Side-chain replacements in a nanobody against a winged helix-turn-helix protein

The target was a winged helix-turn-helix domain-containing protein.

Target sequence: MSTLKTKKTLSQCDQILQHLQSGKTINPRQAWNLFGCYRLGARIHDLRKQNFPIVTKIIYKNGGNFAEYSLRIG

Starting nanobody sequence: QLQLVESGGGLVQAGGSLRLSCTASGFTFLMGWFRQGPGKEREFVASIATISGSTNYADSVKGRFTISRDNAKNTLYLQMNSLKSEDTAVYYCAAGTFYSLSGYTLESAYDYWGKGTRVTVSS

Structure prediction before any mutation:
Amino acid sequence: MSTLKTKKTLSQCDQILQHLQSGKTINPRQAWNLFGCYRLGARIHDLRKQNFPIVTKIIYKNGGNFAEYSLRIG
Amino acid sequence: QLQLVESGGGLVQAGGSLRLSCTASGFTFLMGWFRQGPGKEREFVASIATISGSTNYADSVKGRFTISRDNAKNTLYLQMNSLKSEDTAVYYCAAGTFYSLSGYTLESAYDYWGKGTRVTVSS
């Protein structure tokens, strides 16, 4: 495995987790724009496996829908 | 500023047990314990992710120490069993604003520190 990553670089899971811990929500467009994350659903699955209580809200817009994720604090 | 106050330190015989407490004045996503023994650098002991409850331990304490947290009281605990002379140290409660899946053993992940509580293990 490569060791070329700097110690300052957070994984996509940690970037998303930090975003959620700040009280913000995230959707697929935001994940791409903010973090270059192409597979938000996979990252959310990874976080749920670590027992983070992530809530999915389905947003209906213009005849379509997308997931919006948040972290339940309390 | 978040305040951390440790208690529960003292003198205990080898093989004995002691429970440390740390009361926090507010919420953070990461809490942990570090310790500094005589003539040694401060080292990671245990951490807990406040929301997920995930715990991690230094190899030297696995199976003997248990970190836990009472969310309602904002209180962190460290149950220390089967104590050894090597466990003699000042134990520090620490808290980090954010939790990350990596880096929780690094002091730089922790923004707030208690003054420490002294544990002495006698033979």
């Amino acid at each position: 495995m490569s060791t070329l990553k700097t110690k300052k670089t957070l994984s996509q899971c940690d970037q998303i987790l930090q975003h959620l811990q700040s009280g913000k929500t995230i959707n697929p467009r935001q994940a791409w724009n903010l973090f270059g994350c192409y597979r938000l659903g996979a990252r959310i699955h990874d976080l749920r496996k670590q027992n983070f209580p992530i809530v999915t809200k389905i947003i209906y817009k213009n005849g379509g829908n997308f997931a919006e994720y948040s972290l339940r604090i309390g | 500023q978040l305040q951390l106050v440790e208690s529960g330190g003292g003198l205990v015989q080898a093989g004995g047990s002691l429970r440390l407490s740390c009361t926090a004045s507010g919420f953070t996503f990461l809490m942990g314990w570090f310790r500094q023994g005589p003539g040694k650098e401060r080292e990671f002991v245990a951490s807990i992710a406040t929301i997920s409850g995930s715990t991690n331990y230094a190899d030297s304490v696995k199976g003997r120490f248990t970190i836990s947290r009472d969310n309602a009281k904002n209180t962190l605990y460290l149950q220390m069993n089967s104590l050894k002379s090597e466990d003699t140290a000042v134990y520090y409660c620490a808290a980090g604003t954010f939790y990350s899946l990596s880096g929780y053993t690094l002091e730089s992940a922790y923004d707030y520190w208690g003054k420490g509580t002294r544990v002495t293990v006698s033979s």

All structures and effects on binding described here were computed with a model, not measured.

The first variant carried S52->G in the binder (residues are numbered sequentially along each chain, not by an antibody scheme). S52 had rested against target N51 and F52. The variant came out ahead in the prediction and became the working design. G52 only grazed target N51 and P53, while binder S100 and S102 gained hydrogen bonds to target D14. Removing the side chain may have let the nanobody settle into a better position.

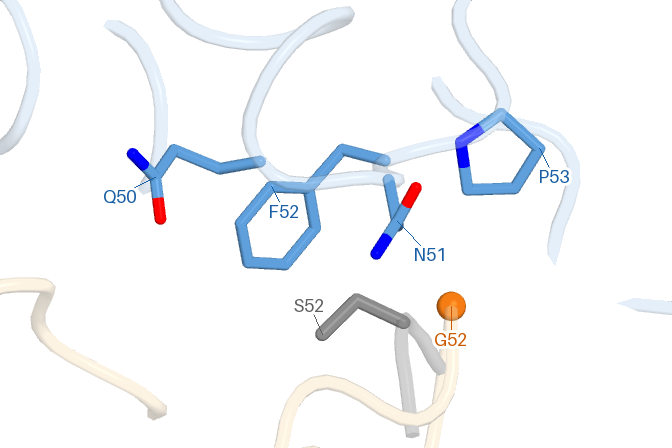
S52->G, with the old side chain in gray, the new residue in orange and target Q50, N51, F52 and P53 in blue. Dashes in these pictures mark polar contacts in a single prediction; the description keeps to bonds found in a majority of the models.

F29->M replaced a binder ring that lay against target Q21 and I73. This variant ranked lower and was set aside. Methionine reached the same two residues, binder F27 moved onto target I73, and binder L101 traded target Q50 for C13 and L17. A flexible chain probably covered the Q21 and I73 surface less well than a flat ring.

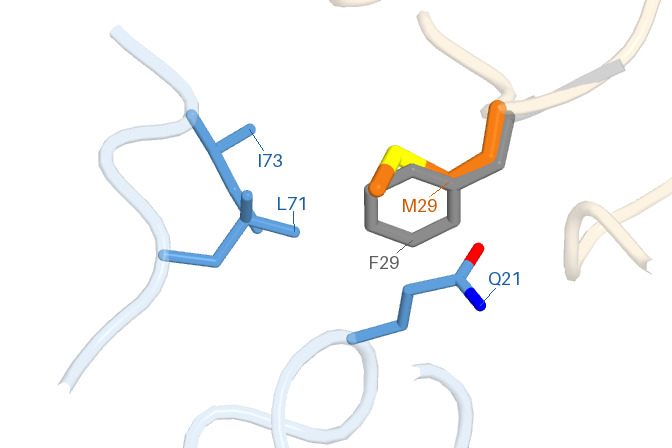
F29->M beside target Q21, L71 and I73.

S54->N and A109->G were made together. Binder S54 had only brushed target Q50, and A109 had no lasting contact. The pair gave a predicted gain, and both entered the working design. N54 formed hydrogen bonds to target N51 and the backbone of target Q50, G109 stayed clear of the target, and binder L101 lost contact with target F52. The longer reach of the amide is a plausible explanation, but neither replacement was tested alone.

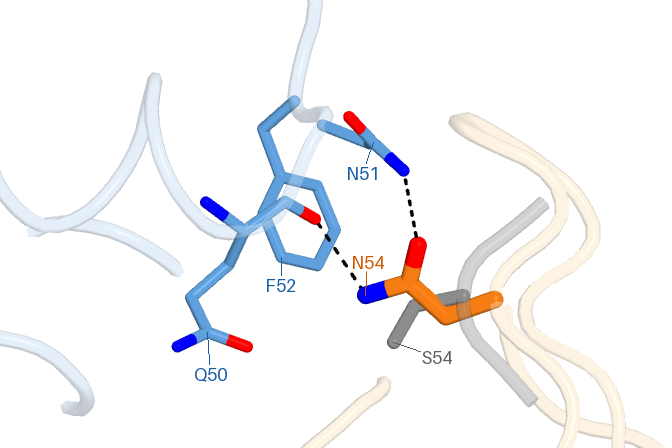
S54->N near target Q50, N51 and F52.

F29->Q put a polar amide in place of the ring touching target Q21 and I73. It scored far below the working design. Q29 kept the contact with Q21 but lost I73, while binder F98 picked up target S22. Glutamine is a poor partner for an isoleucine side chain, which suggests that this position needed a nonpolar surface.

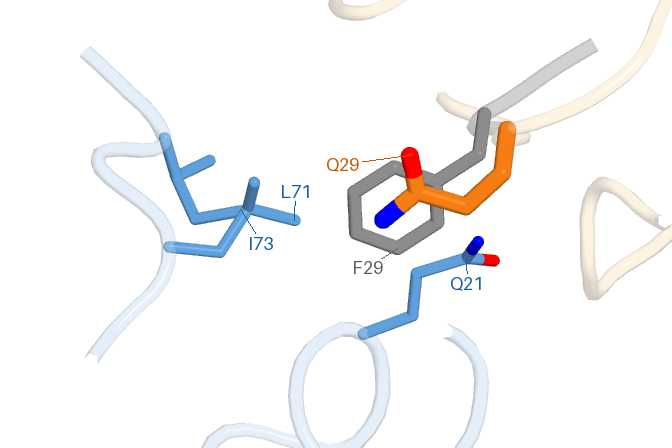
F29->Q with target Q21, L71 and I73.

Binder F98, which sat against target Q18 and Q21, was enlarged by F98->W. The replacement was predicted to be tolerated, ranking about level, and the working design kept F98. Tryptophan held both contacts and added target L10, while binder L101 shifted from target Q50 to C13, L17 and F52. There was apparently room for a larger ring, although the extra contacts brought no advantage.

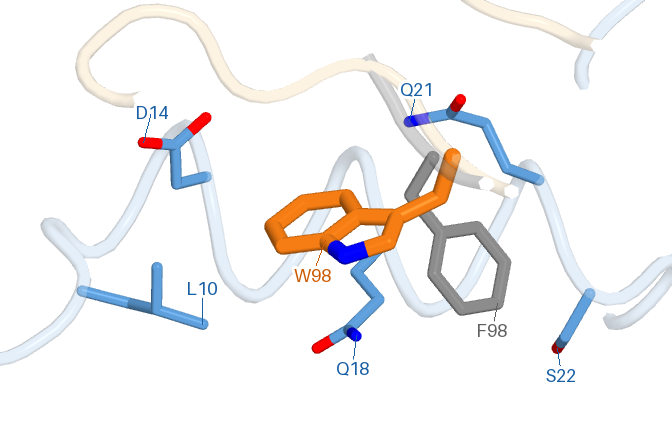
F98->W among target L10, D14, Q18, Q21 and S22.

L101->H altered a binder leucine that leaned on target D14 and Q50 and hydrogen-bonded to D14 through its backbone. The predicted loss was large. Histidine kept those interactions and added hydrogen bonds to both residues, and binder F98 and Y99 gained contacts with target S22 and L17, respectively. However, binder S100 and S102 lost their hydrogen bonds to D14. The new bonds may have displaced a better arrangement around that aspartate.

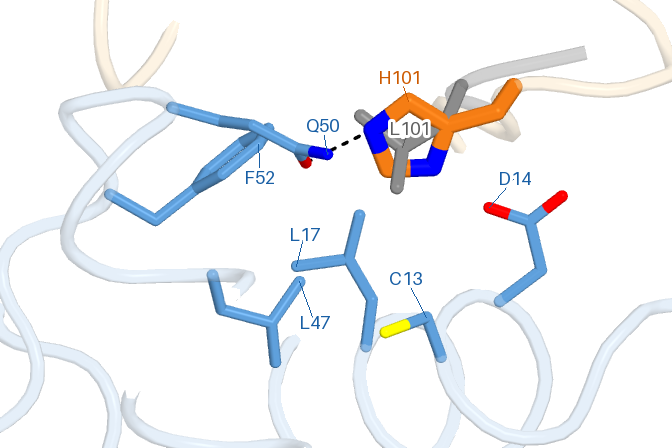
L101->H with target C13, D14, L17, L47, Q50 and F52.

L101->N placed a small amide at the same site, where leucine met target D14 and Q50. The variant ranked far lower than the working design. The model could not place it on the target with confidence, so no new contacts could be read. Because asparagine is close to leucine in size, the loss of nonpolar character was the likely cause.

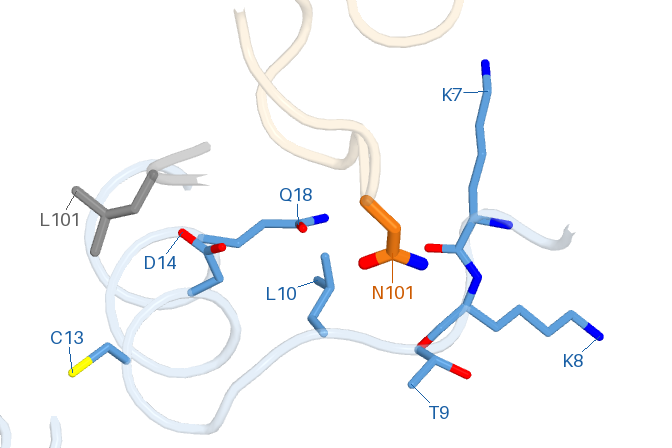
L101->N laid onto the working design's pose, with target residues including L10, C13, D14 and Q18.

G52->K added a long, positively charged side chain where the binder's glycine lightly touched target N51 and P53. It came out far behind in the prediction, with no reliable binding arrangement. Given that glycine had outranked even serine, there may have been too little room here for lysine.

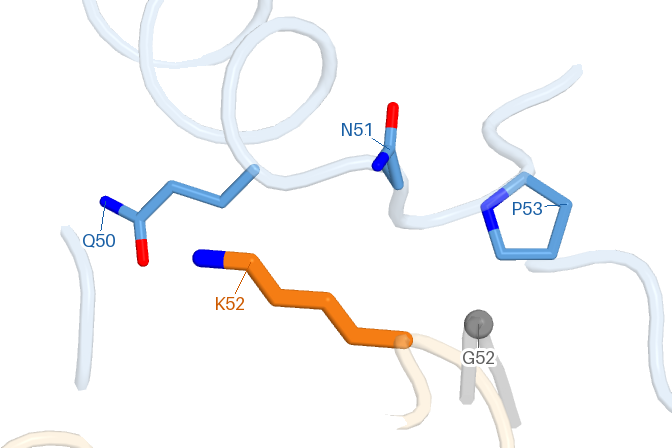
G52->K near target Q50, N51 and P53.

The next variant combined T28->S with F98->L. Binder T28 made no consistent contact, while F98 lay on target Q18 and Q21. The pair scored about level with the working design and was not carried forward. S28 remained off the interface, and L98 touched both glutamines. An aromatic ring therefore seemed dispensable at position 98, though offsetting effects of the two replacements could not be excluded.

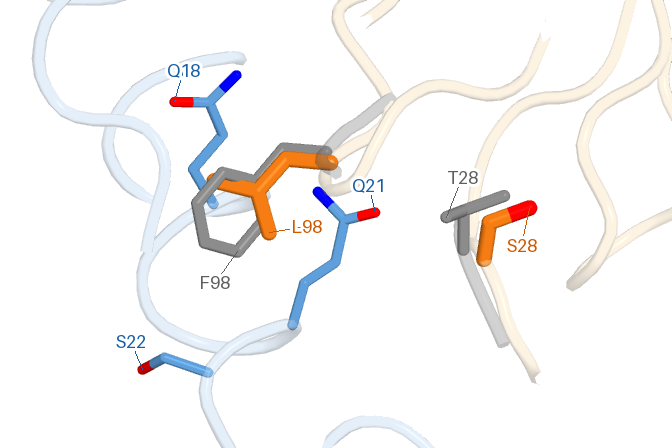
F98->L and T28->S, with target Q18, Q21 and S22.

G52->L introduced a branched, nonpolar side chain at the glycine that skimmed target N51 and P53. It was predicted to be severely damaging, and the position of the nanobody became uncertain. Since uncharged leucine fared like lysine, bulk or the loss of glycine's backbone freedom was a likelier problem than charge.

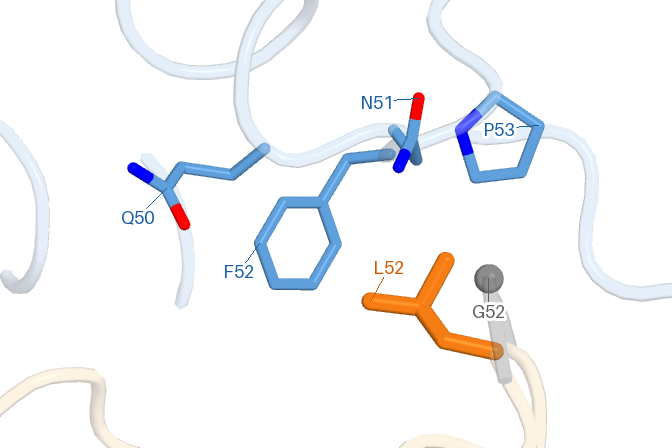
G52->L beside target Q50, N51, F52 and P53.

Y99->V shortened a binder residue that rested on target F52 and made a backbone hydrogen bond to target Q21. The variant scored far below the working design and yielded no trustworthy complex. Valine has the same backbone groups, but it probably could not reach F52, and its branching close to the main chain may have disturbed the loop.

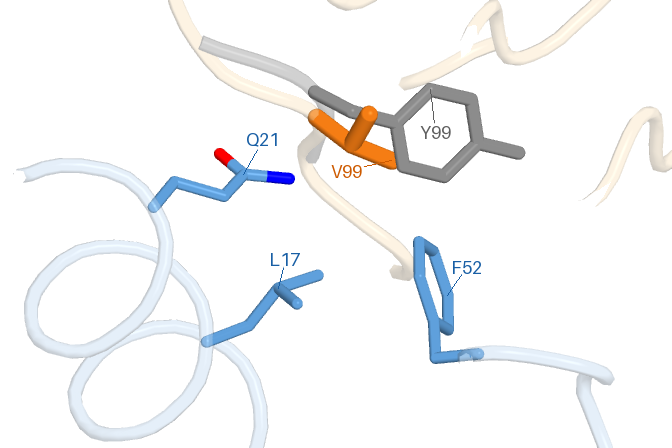
Y99->V with target L17, Q21 and F52.

F27->Y and Y99->E were then tried together. Binder F27 had only a glancing contact with target I73, whereas Y99 engaged target Q21 and F52. The result was a large predicted loss, with no dependable placement on the target. Putting a carboxylate beside the nonpolar F52 would be a plausible cause, consistent with the valine result, but the share due to F27->Y was unknown.

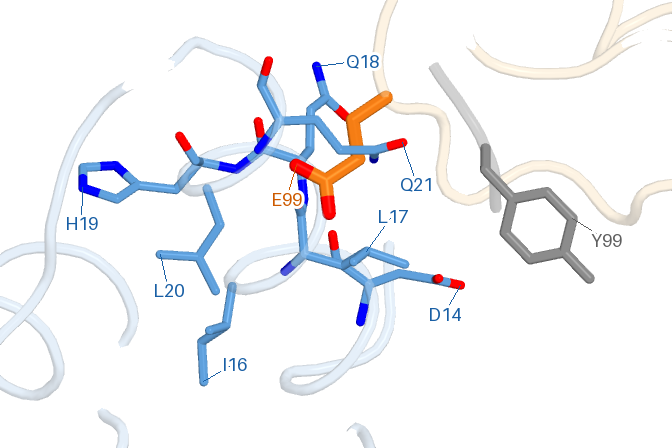
Y99->E overlaid on the working design's pose, with target residues including D14, L17, Q18 and Q21.

F98->T exchanged the ring lying on target Q18 and Q21 for a short side chain with a hydroxyl group. This variant ranked far lower, and its contacts could not be assigned with confidence. Set beside the tolerated tryptophan and leucine variants, it suggested that position 98 needed a fairly large hydrophobic side chain more than a particular shape.

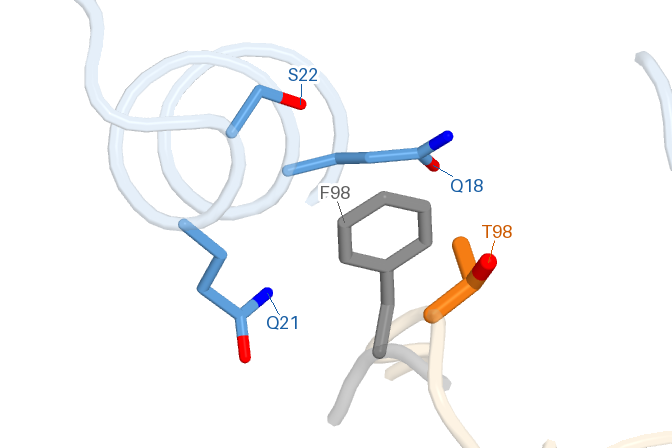
F98->T laid onto the working design's pose, beside target Q18, Q21 and S22.

G52->H placed a polar ring where glycine made faint contact with target N51 and P53. The variant came out behind in the prediction. H52 lay against target N51 and F52 and hydrogen-bonded to the backbone of target Q50. Binder F98 gained target S22 and binder L101 gained target C13 and L17, but binder I51 lost target L71. The hydrogen bond may have repaid part of the cost of a side chain here, which would explain a smaller loss than with lysine or leucine.

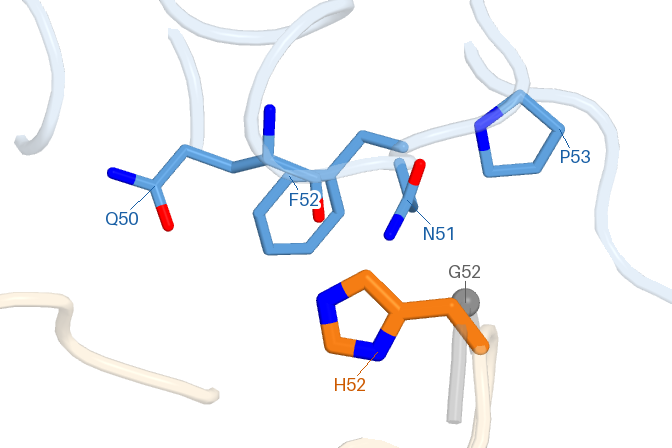
G52->H among target Q50, N51, F52 and P53.

L101->E brought a negative charge to the site where leucine contacted target D14 and Q50. It was predicted to be highly damaging, and no well-defined complex emerged. Repulsion from D14 may have contributed, but histidine and asparagine had also ranked far lower, so the shared cause was more likely the removal of a nonpolar side chain.

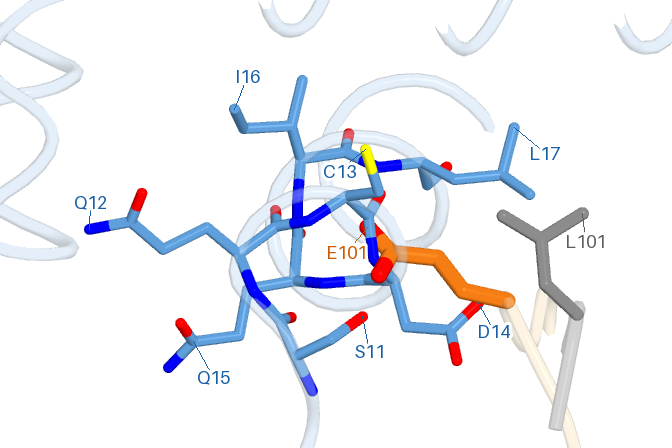
L101->E superimposed on the working design's pose, with target residues S11 through L17.

S100->K replaced a binder serine that hydrogen-bonded to target D14. The variant fell far behind in the prediction, leaving its binding geometry unresolved. Although lysine can form a salt bridge with aspartate, its charge sits at the end of a long chain. The short hydroxyl of serine probably suited the spacing better.

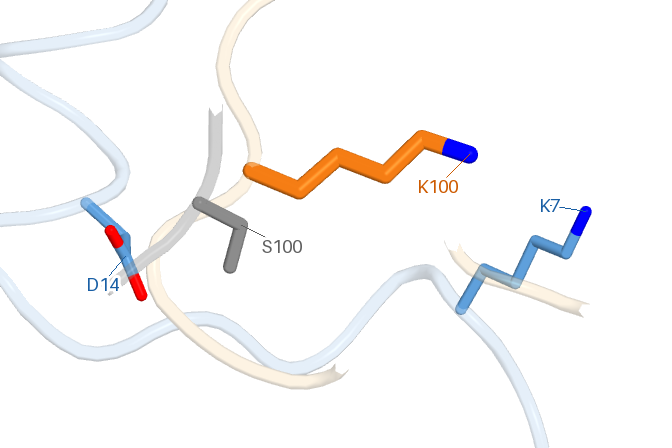
S100->K overlaid on the working design's pose, with target K7 and D14.

I51->N changed a binder isoleucine nestled against target P53, L71 and I73. It scored below the working design. The asparagine hydrogen-bonded to the backbones of target R72 and G74, and binder G53 gained a backbone-to-backbone hydrogen bond with target N51. Of the original nonpolar partners, only I73 remained. The added bonds apparently did not make up for the lost hydrophobic contact, perhaps because polar groups must shed water to form them.

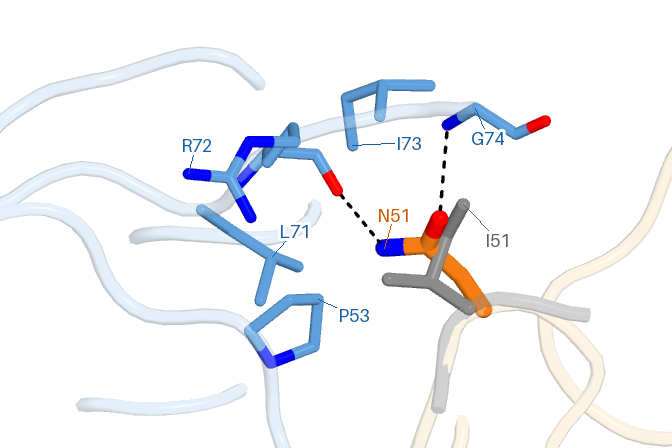
I51->N with target P53, L71, R72, I73 and G74.

F29->S was paired with L101->N, altering both the ring on target Q21 and I73 and the leucine on target D14 and Q50. The variant ranked far lower, and the model settled on no convincing placement. L101->N alone had already caused a large predicted loss, so this result said little about serine at position 29.

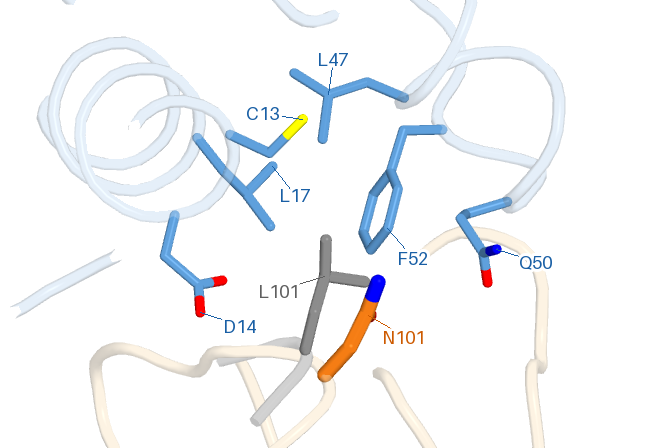
L101->N laid onto the working design's pose, with target C13, D14, L17, L47, Q50 and F52.

G103->Y added a large aromatic side chain at a binder glycine that had no stable contact with the target. The replacement was predicted to be advantageous and joined the working design. Y103 lay against target T9 and L10 and hydrogen-bonded to the backbone of T9. It probably helped by extending the interface onto this target loop without costing any existing contacts.

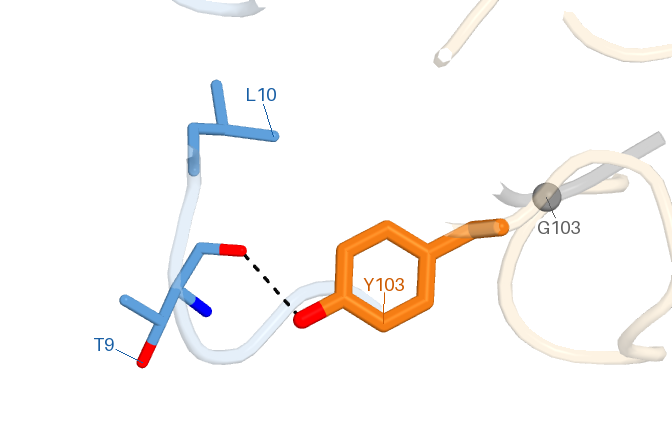
G103->Y beside target T9 and L10.

That variant was the best overall. It carried S52->G, S54->N, A109->G and G103->Y, ranked far above the starting nanobody, and had a confidently predicted interface.

Final nanobody sequence: QLQLVESGGGLVQAGGSLRLSCTASGFTFLMGWFRQGPGKEREFVASIATIGGNTNYADSVKGRFTISRDNAKNTLYLQMNSLKSEDTAVYYCAAGTFYSLSYYTLESGYDYWGKGTRVTVSS

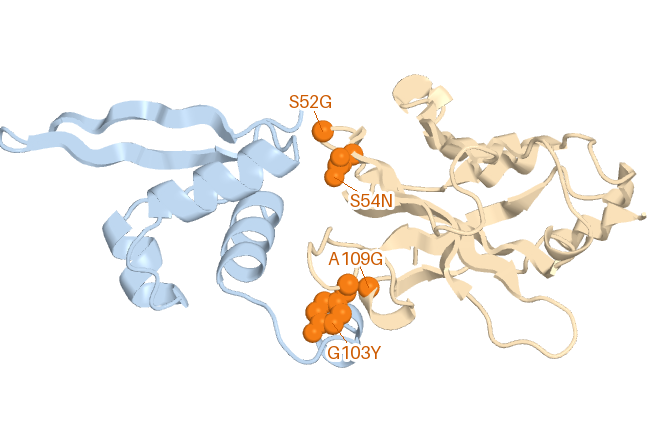
The whole final complex, with the target in pale blue, the binder in pale orange and the side chains that differ from the start as orange spheres.

For this target, the predictions favored hydrophobic contacts alongside a compact set of hydrogen bonds to target D14. Binder S100 and S102 and the backbone of L101 supplied those bonds. Serine was strongly preferred to lysine at position 100, and leucine to every polar or charged residue tried at 101. Phenylalanine at binder position 29 best covered target Q21 and I73, isoleucine at 51 suited target P53, L71 and I73, and tyrosine at 99 reached target F52. Binder position 98, facing target Q18 and Q21, accepted several sizeable hydrophobic side chains but not threonine.

The predictions also favored glycine at binder position 52 and a tyrosine at 103 to meet target T9 and L10. Asparagine at binder position 54, near target Q50 and N51, was favored too, though only tested together with A109->G. They argued against adding bulk at 52, shrinking the ring at 99, disturbing the bonds around target D14, and exchanging hydrophobic side chains for polar ones, even where the exchange created new hydrogen bonds.